Editing a minibinder against a DUF3997 protein

The target is a DUF3997 domain-containing protein from Rubripirellula amarantea, possibly one domain of it: MESRLSVPGDGWRSSLMKHSVLLLLTTVMLGCQPVAFGPGLQDFSAPLPHGYFIHRTSAHQIIVAPQQWSPDTPIIPTKVVELDHDDQFIIAKQQLLERRSPNNPNDTYEQPKPDAFQYWILDMQTPKVYGPFTEEEFDIERSGLAVPTELQLHDVYDYRP

The starting design is a 63-residue minibinder: EEYYYFDLYPLYYDDETGQYSFLARVRKKDDPDSEYYTMLFIYDEDKGIIDYAFYDKNGRRVR

In silico complex, binder last:
Amino acid sequence: MESRLSVPGDGWRSSLMKHSVLLLLTTVMLGCQPVAFGPGLQDFSAPLPHGYFIHRTSAHQIIVAPQQWSPDTPIIPTKVVELDHDDQFIIAKQQLLERRSPNNPNDTYEQPKPDAFQYWILDMQTPKVYGPFTEEEFDIERSGLAVPTELQLHDVYDYRP
Amino acid sequence: EEYYYFDLYPLYYDDETGQYSFLARVRKKDDPDSEYYTMLFIYDEDKGIIDYAFYDKNGRRVR
């Protein structure tokens, strides 16, 4: 099968393919910026129903977005740490990020903020994103949206191909 | 309006349109304390970046 860029775990994930596309974009964008290059080999895209994907592009960039994205398309923002889904709904737990060294402007790295979570419900059919919620709001809102009770948040890395 | 780009990752290529979807983590160049955003954009082989959005930590589009 001819591999499109959206076919995970094959032609797009090859080191050569990634480096070629990355080099092209970095050449265009390099003029005025320090750019962190080198996508991690642990990156993955895992398919969900209705053309949605989990995209992990770094340890702390894990989102839910559709393949056919547009600016009006809702997403679940980084860092998705837990998730579950059925044919209509995605439920997700997001851990907020903080600067690793807020007093050092040369340190651009982020890290998970301890005990800082937000919850999300995405209806893939409408589509519509609901959130961010506290845990209490999430429990109420999933019931109000008739999200099946058998959906249970679990580690996002269970989706890794 | 000038940003540093991190973790740049191509997500999808549509061979019918010649367009890529990309994901990046970004922050403002001129404000080292600025919030980081998630950027999604579409890159056309002939036209360059033709569409984009920046999302904050609450999933709200800020650009």

The site combines target strands carrying H55, T57, S58, Q61 and I63 with a loop carrying W69, P71 and I75. The target's R99, E110 and Q118 add charged and polar groups. The binder meets this surface with its own strands and connecting loops. Each design is made from the running best and compared with it. All structures and binding effects here are computed, not measured.

The short version for Y3D+R27K: likely much worse binding. Binder Y3, on the first strand, has no steady target contact, and R27, on the third, only grazes target P105 and T108. The model cannot place the edited binder with confidence. Such sparse contacts don't explain the loss, and the start remains the running best.

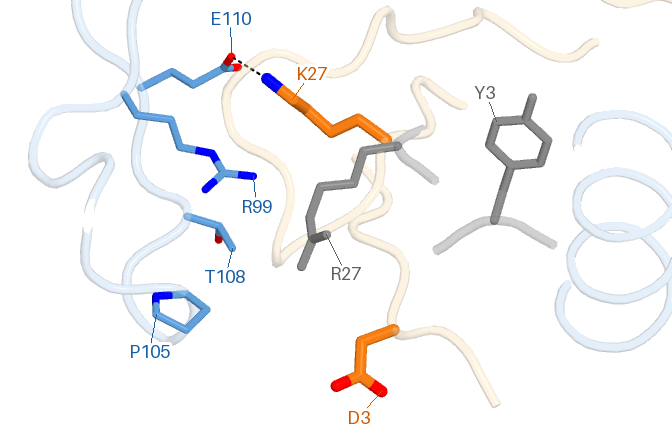
Y3D+R27K near target R99, P105, T108 and E110, with old side chains in gray, new ones in orange and target residues in blue. Dashes in these pictures mark polar contacts in a single prediction; the text counts only contacts that most of the models share.

In our computational screen, L8Q is predicted to weaken binding sharply. Binder L8 sits in a loop and rests against target L25, while the glutamine version has no reliable pose. A polar amide may be a poor substitute at this greasy contact.

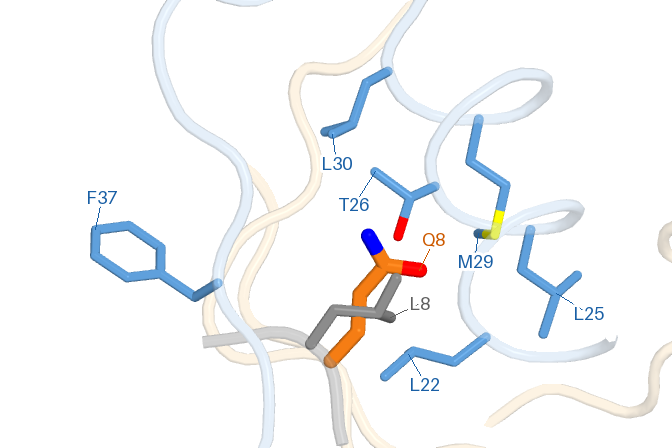
L8Q beside target L22, L25, M29 and F37.

Y5F+G59Y appears to impair modelled binding severely. Binder Y5, on the first strand, makes no lasting contact, and loop residue G59 just brushes target P77 and W120. No convincing complex emerges. Tyrosine might crowd that spot or strain a turn that needs glycine's flexibility, but the edits aren't separated.

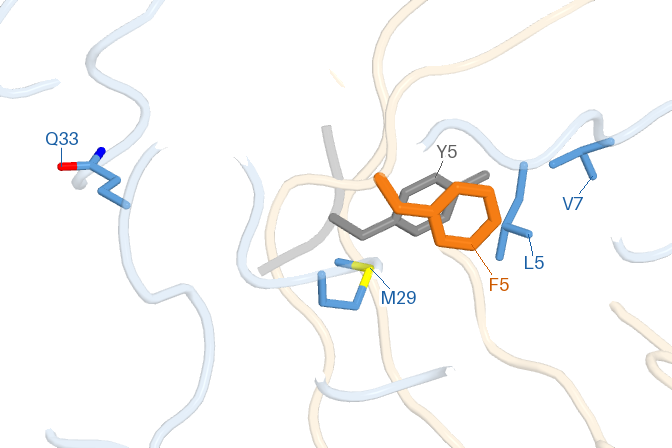
Y5F with target L5, V7, M29 and Q33.

For A53I+D56S, the short version is likely much worse binding. Binder A53, on the fifth strand, lies against target W69, and loop residue D56 lightly touches target P77. The new pose is uncertain. Branched isoleucine may not fit where a methyl group meets the tryptophan, though losing the aspartate could also unsettle the loop.

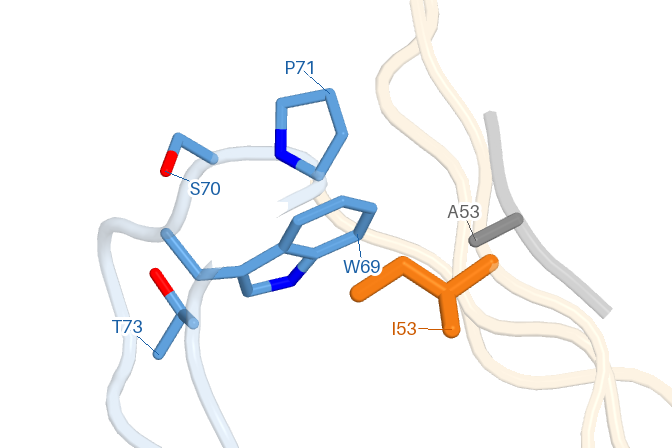
A53I beside target W69, S70, P71 and T73.

Our screen predicts that D14N+Y36F strengthens binding. Binder residue 14, on the second strand, goes from no steady contact to grazing target Q68. In its loop, F36 lies against target R99, T108 and E110 as the tyrosine did, but gives up the hydrogen bond to the T108 backbone. The ring seems sufficient there. The pose shifts and neither edit can take sole credit, so both go into the new running best.

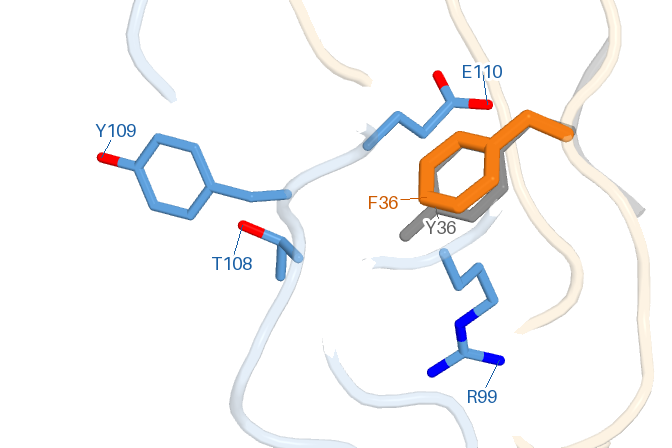
Y36F against target R99, T108, Y109 and E110.

R25F appears to impair predicted binding badly. From the third strand, binder R25 leans on target Q61 and forms a salt bridge with target E110. Phenylalanine touches target Q61 and I63 but cannot pair with a charge. As the pose shifts, some contacts form elsewhere, while binder F36 leaves target R99 and binder L40 leaves target I75. The positive charge plausibly helps hold the binder in position.

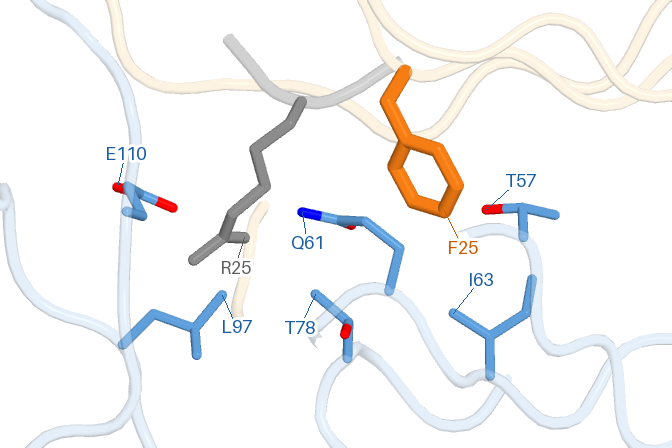
R25F among target Q61, I63, T78 and E110.

The short version for D7N+Y12Q: likely far worse binding. Binder D7, in a loop, hydrogen-bonds to target S58. Binder Y12, on the second strand, lies along target Q67 and Q68 and hydrogen-bonds to the latter. The edited binder finds no dependable pose. Glutamine lacks the ring's broad surface, which may matter, but D7N could contribute too.

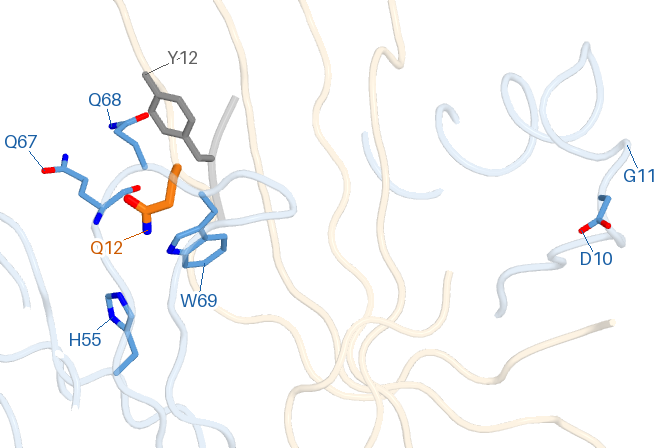
Y12Q near target H55, Q67, Q68 and W69.

In the screen, D7K+R25E is predicted to weaken binding greatly. Both edits reverse a charge, one at the hydrogen bond to target S58 and one at the salt bridge to target E110, and the model settles on no clear pose. Binder E25 would face another acid. That fits R25F in suggesting a need for positive charge, although the lysine's share is unknown.

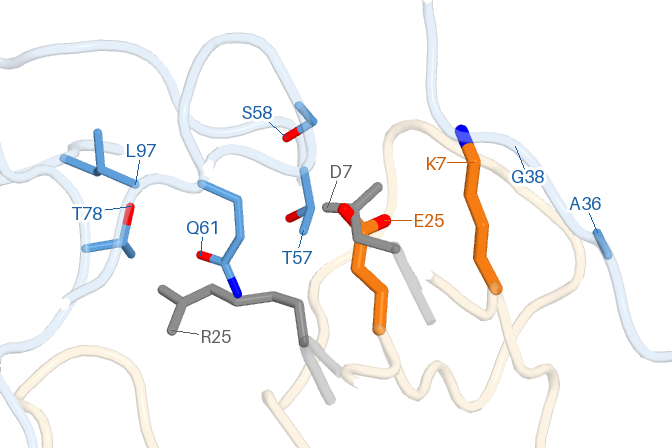
D7K+R25E with target T57, S58, Q61 and T78.

D7Y appears to have essentially no effect on modelled binding. Tyrosine stays against target S58 without the hydrogen bond, and binder Y9 picks up a contact with target G38. The bond therefore looks replaceable, which casts more suspicion on Y12Q and R25E in the preceding pairs. The running best keeps D7.

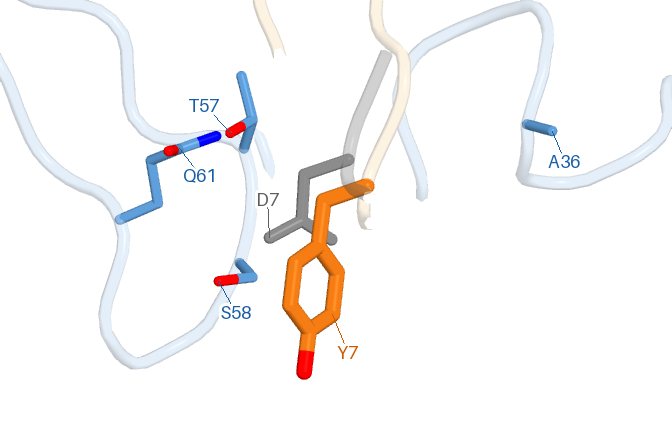
D7Y beside target A36, T57, S58 and Q61.

The short version for L8V+R27Y: likely much worse binding. In the running best, binder L8 makes a backbone-to-backbone hydrogen bond with target G38, and binder R27 sits near the like-charged target R99. Removing that repulsion sounds helpful, yet no trustworthy pose results. Every design so far that replaces either residue fares poorly, so either edit could be responsible.

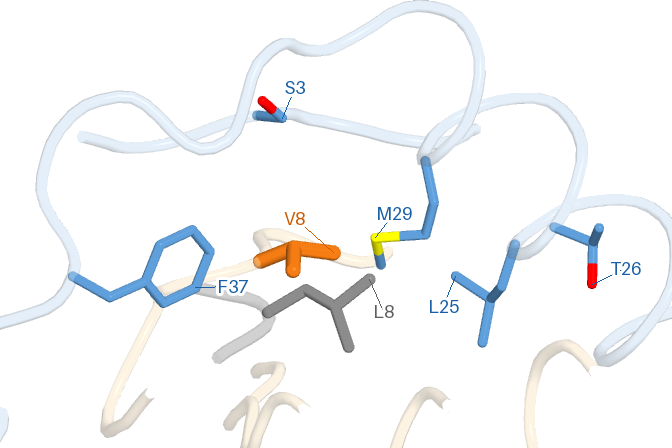
L8V near target L25, T26, M29 and F37.

In our computational screen, P10L+T38D is predicted to strengthen binding. On the second strand, binder P10 touches target W12, whereas leucine has no steady contact. On the fourth, binder T38 only skims target Q61 and T78 in the running best. Aspartate hydrogen-bonds to Q61 and to the T78 backbone, and also rests against T78. The pose shifts, bringing the backbone of binder A24 into a hydrogen bond with target Q61, and binder L40 onto target I63.

A carboxylate is a good acceptor for such amide groups, but replacing proline may also favor a more regular strand. The credit stays shared, and the pair is carried forward.

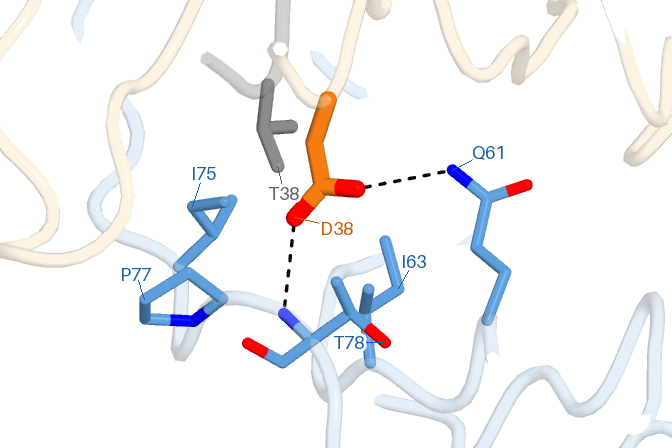
T38D among target Q61, I63, I75, P77 and T78.

D46L+N58M appears to impair predicted binding heavily. Both positions are in binder loops, and 46 has no steady target contact before or after. Binder N58 hydrogen-bonds to target Q118 and touches P132, while methionine touches both without the bond. Losing that polar pairing is the visible explanation, though D46L might disturb the binder's own loop.

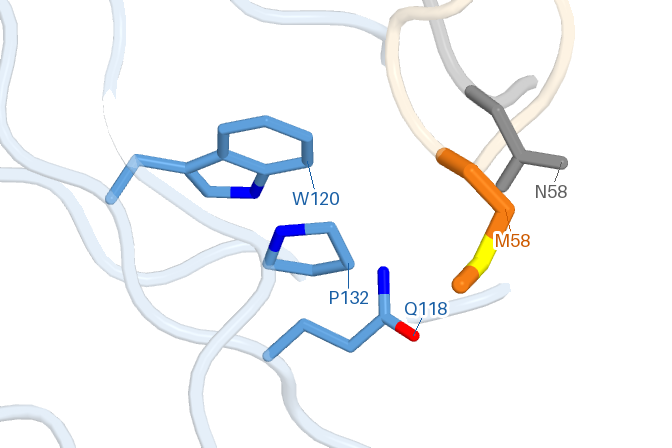
N58M beside target Q118, W120 and P132.

The short version for S21L: likely better binding. On the third strand, binder S21 hydrogen-bonds to the backbone of target Q67. Leucine trades that for packing on target W69, joining binder L40, I42, A53 and Y55 around the tryptophan. In the shifted pose, binder A53 reaches target P71 and binder R61 forms a salt bridge with target D72, while binder Y12 lets go of target Q68 and binder L40 of target I63. Covering more of the large aromatic side chain seems to outweigh those losses. This becomes the running best.

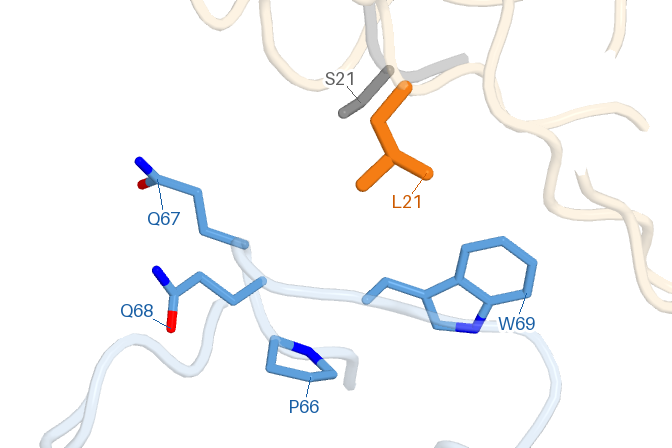
S21L with target P66, Q67, Q68 and W69.

Our screen predicts that L10I+L11K weakens binding. On the second strand, isoleucine at 10 gains a contact with target F37, and lysine at 11 lies against target H55 as leucine did. The pose moves, taking binder L23 off target Q61 and onto H55. A charged side chain may suit the histidine's face less well, but the contacts don't single out either edit.

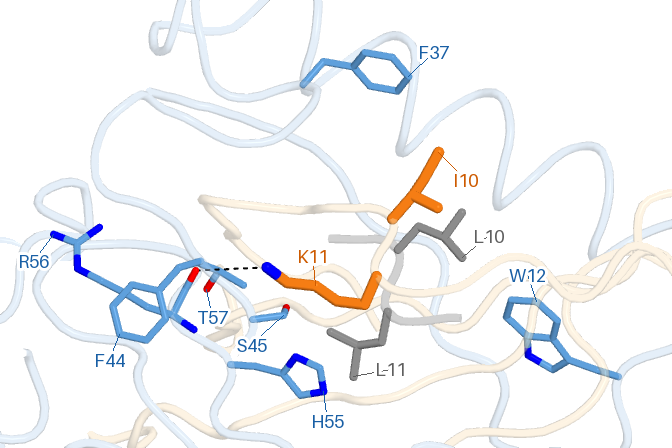
L10I+L11K near target W12, F37, H55 and T57.

I42V appears to impair modelled binding. This fourth-strand binder residue touches target W69 either way, but valine is one carbon smaller. The pose shifts, and a new hydrogen bond from binder R27 to the backbone of target P105 is not enough to compensate. Together with S21L, this suggests that W69 rewards snug nonpolar packing.

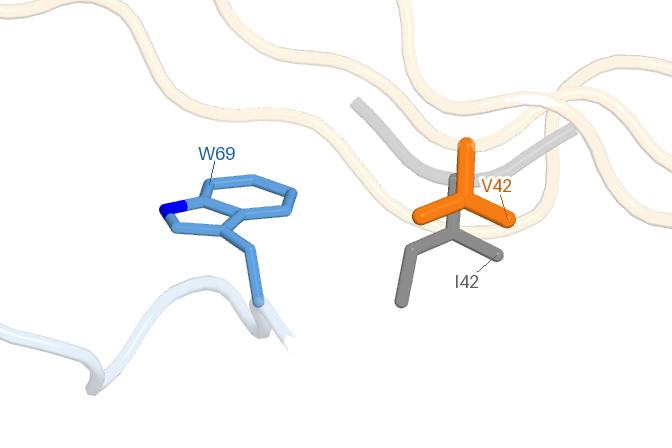
I42V against target W69.

For F6L+Y55F, the short version is likely no change in binding. On the first strand, binder F6 grazes target Q33 and T108, while leucine sits more firmly on T108. On the fifth, binder Y55 packs on target W69 and I75 and hydrogen-bonds to W69 and the T73 backbone. Phenylalanine keeps only the packing, and the pose shifts. The hydroxyl seems dispensable, unless F6L offsets its loss. Neither edit is kept.

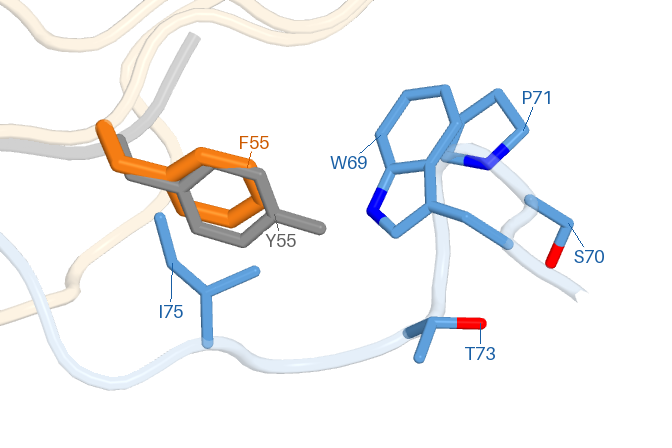
Y55F with target W69, P71, T73 and I75.

In our computational screen, D7S+Y55M is predicted to weaken binding sharply. Binder residue 7 moves from target S58 to A36. Methionine at 55 touches target I75 and P77, but loses W69 and the tyrosine's hydrogen bonds. The shifted binder gains backbone hydrogen bonds to target A36 and G38, while its A24 and R25 come away from target Q61. Since the designs with D7Y and Y55F hold steady, the missing ring is a reasonable suspect, though serine is never tested alone.

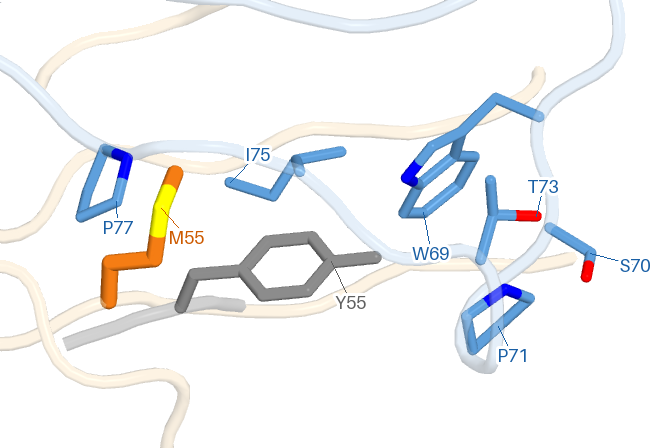
Y55M with target W69, T73, I75 and P77.

The best design overall carries P10L+D14N+S21L+Y36F+T38D. It has a confidently modelled interface and is predicted to bind far better than the start: EEYYYFDLYLLYYNDETGQYLFLARVRKKDDPDSEFYDMLFIYDEDKGIIDYAFYDKNGRRVR

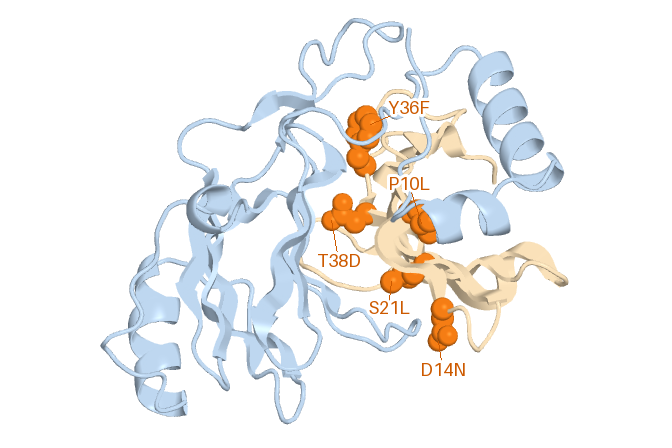
The final complex, with the target in pale blue, the binder in pale orange and side chains that differ from the start as orange spheres.

What the predictions favor against this target is, first, a close nonpolar fit around its W69 and I75. Binder L21, L40, I42, A53 and an aromatic ring at 55 provide it. Size matters: leucine beats serine at 21, isoleucine beats valine at 42, and position 53 probably needs to stay small.

Beside that patch, the predictions favor matched polar partners: binder R25 for target E110, binder D38 for target Q61 and the T78 backbone, and binder N58 for target Q118. Only the arginine is tested by a lone edit. Binder Y9, L11, Y12, L23 and F36 supply further packing, with a ring apparently enough at 36, and binder R61 pairs with target D72.

The changes to avoid in the binder are removing the positive charge at 25, putting glutamine at 8 and shrinking 42. Paired edits also argue for caution about losing the rings at 12 and 55, adding a charge at 11, or replacing R27 and G59 just because they contribute little visible contact.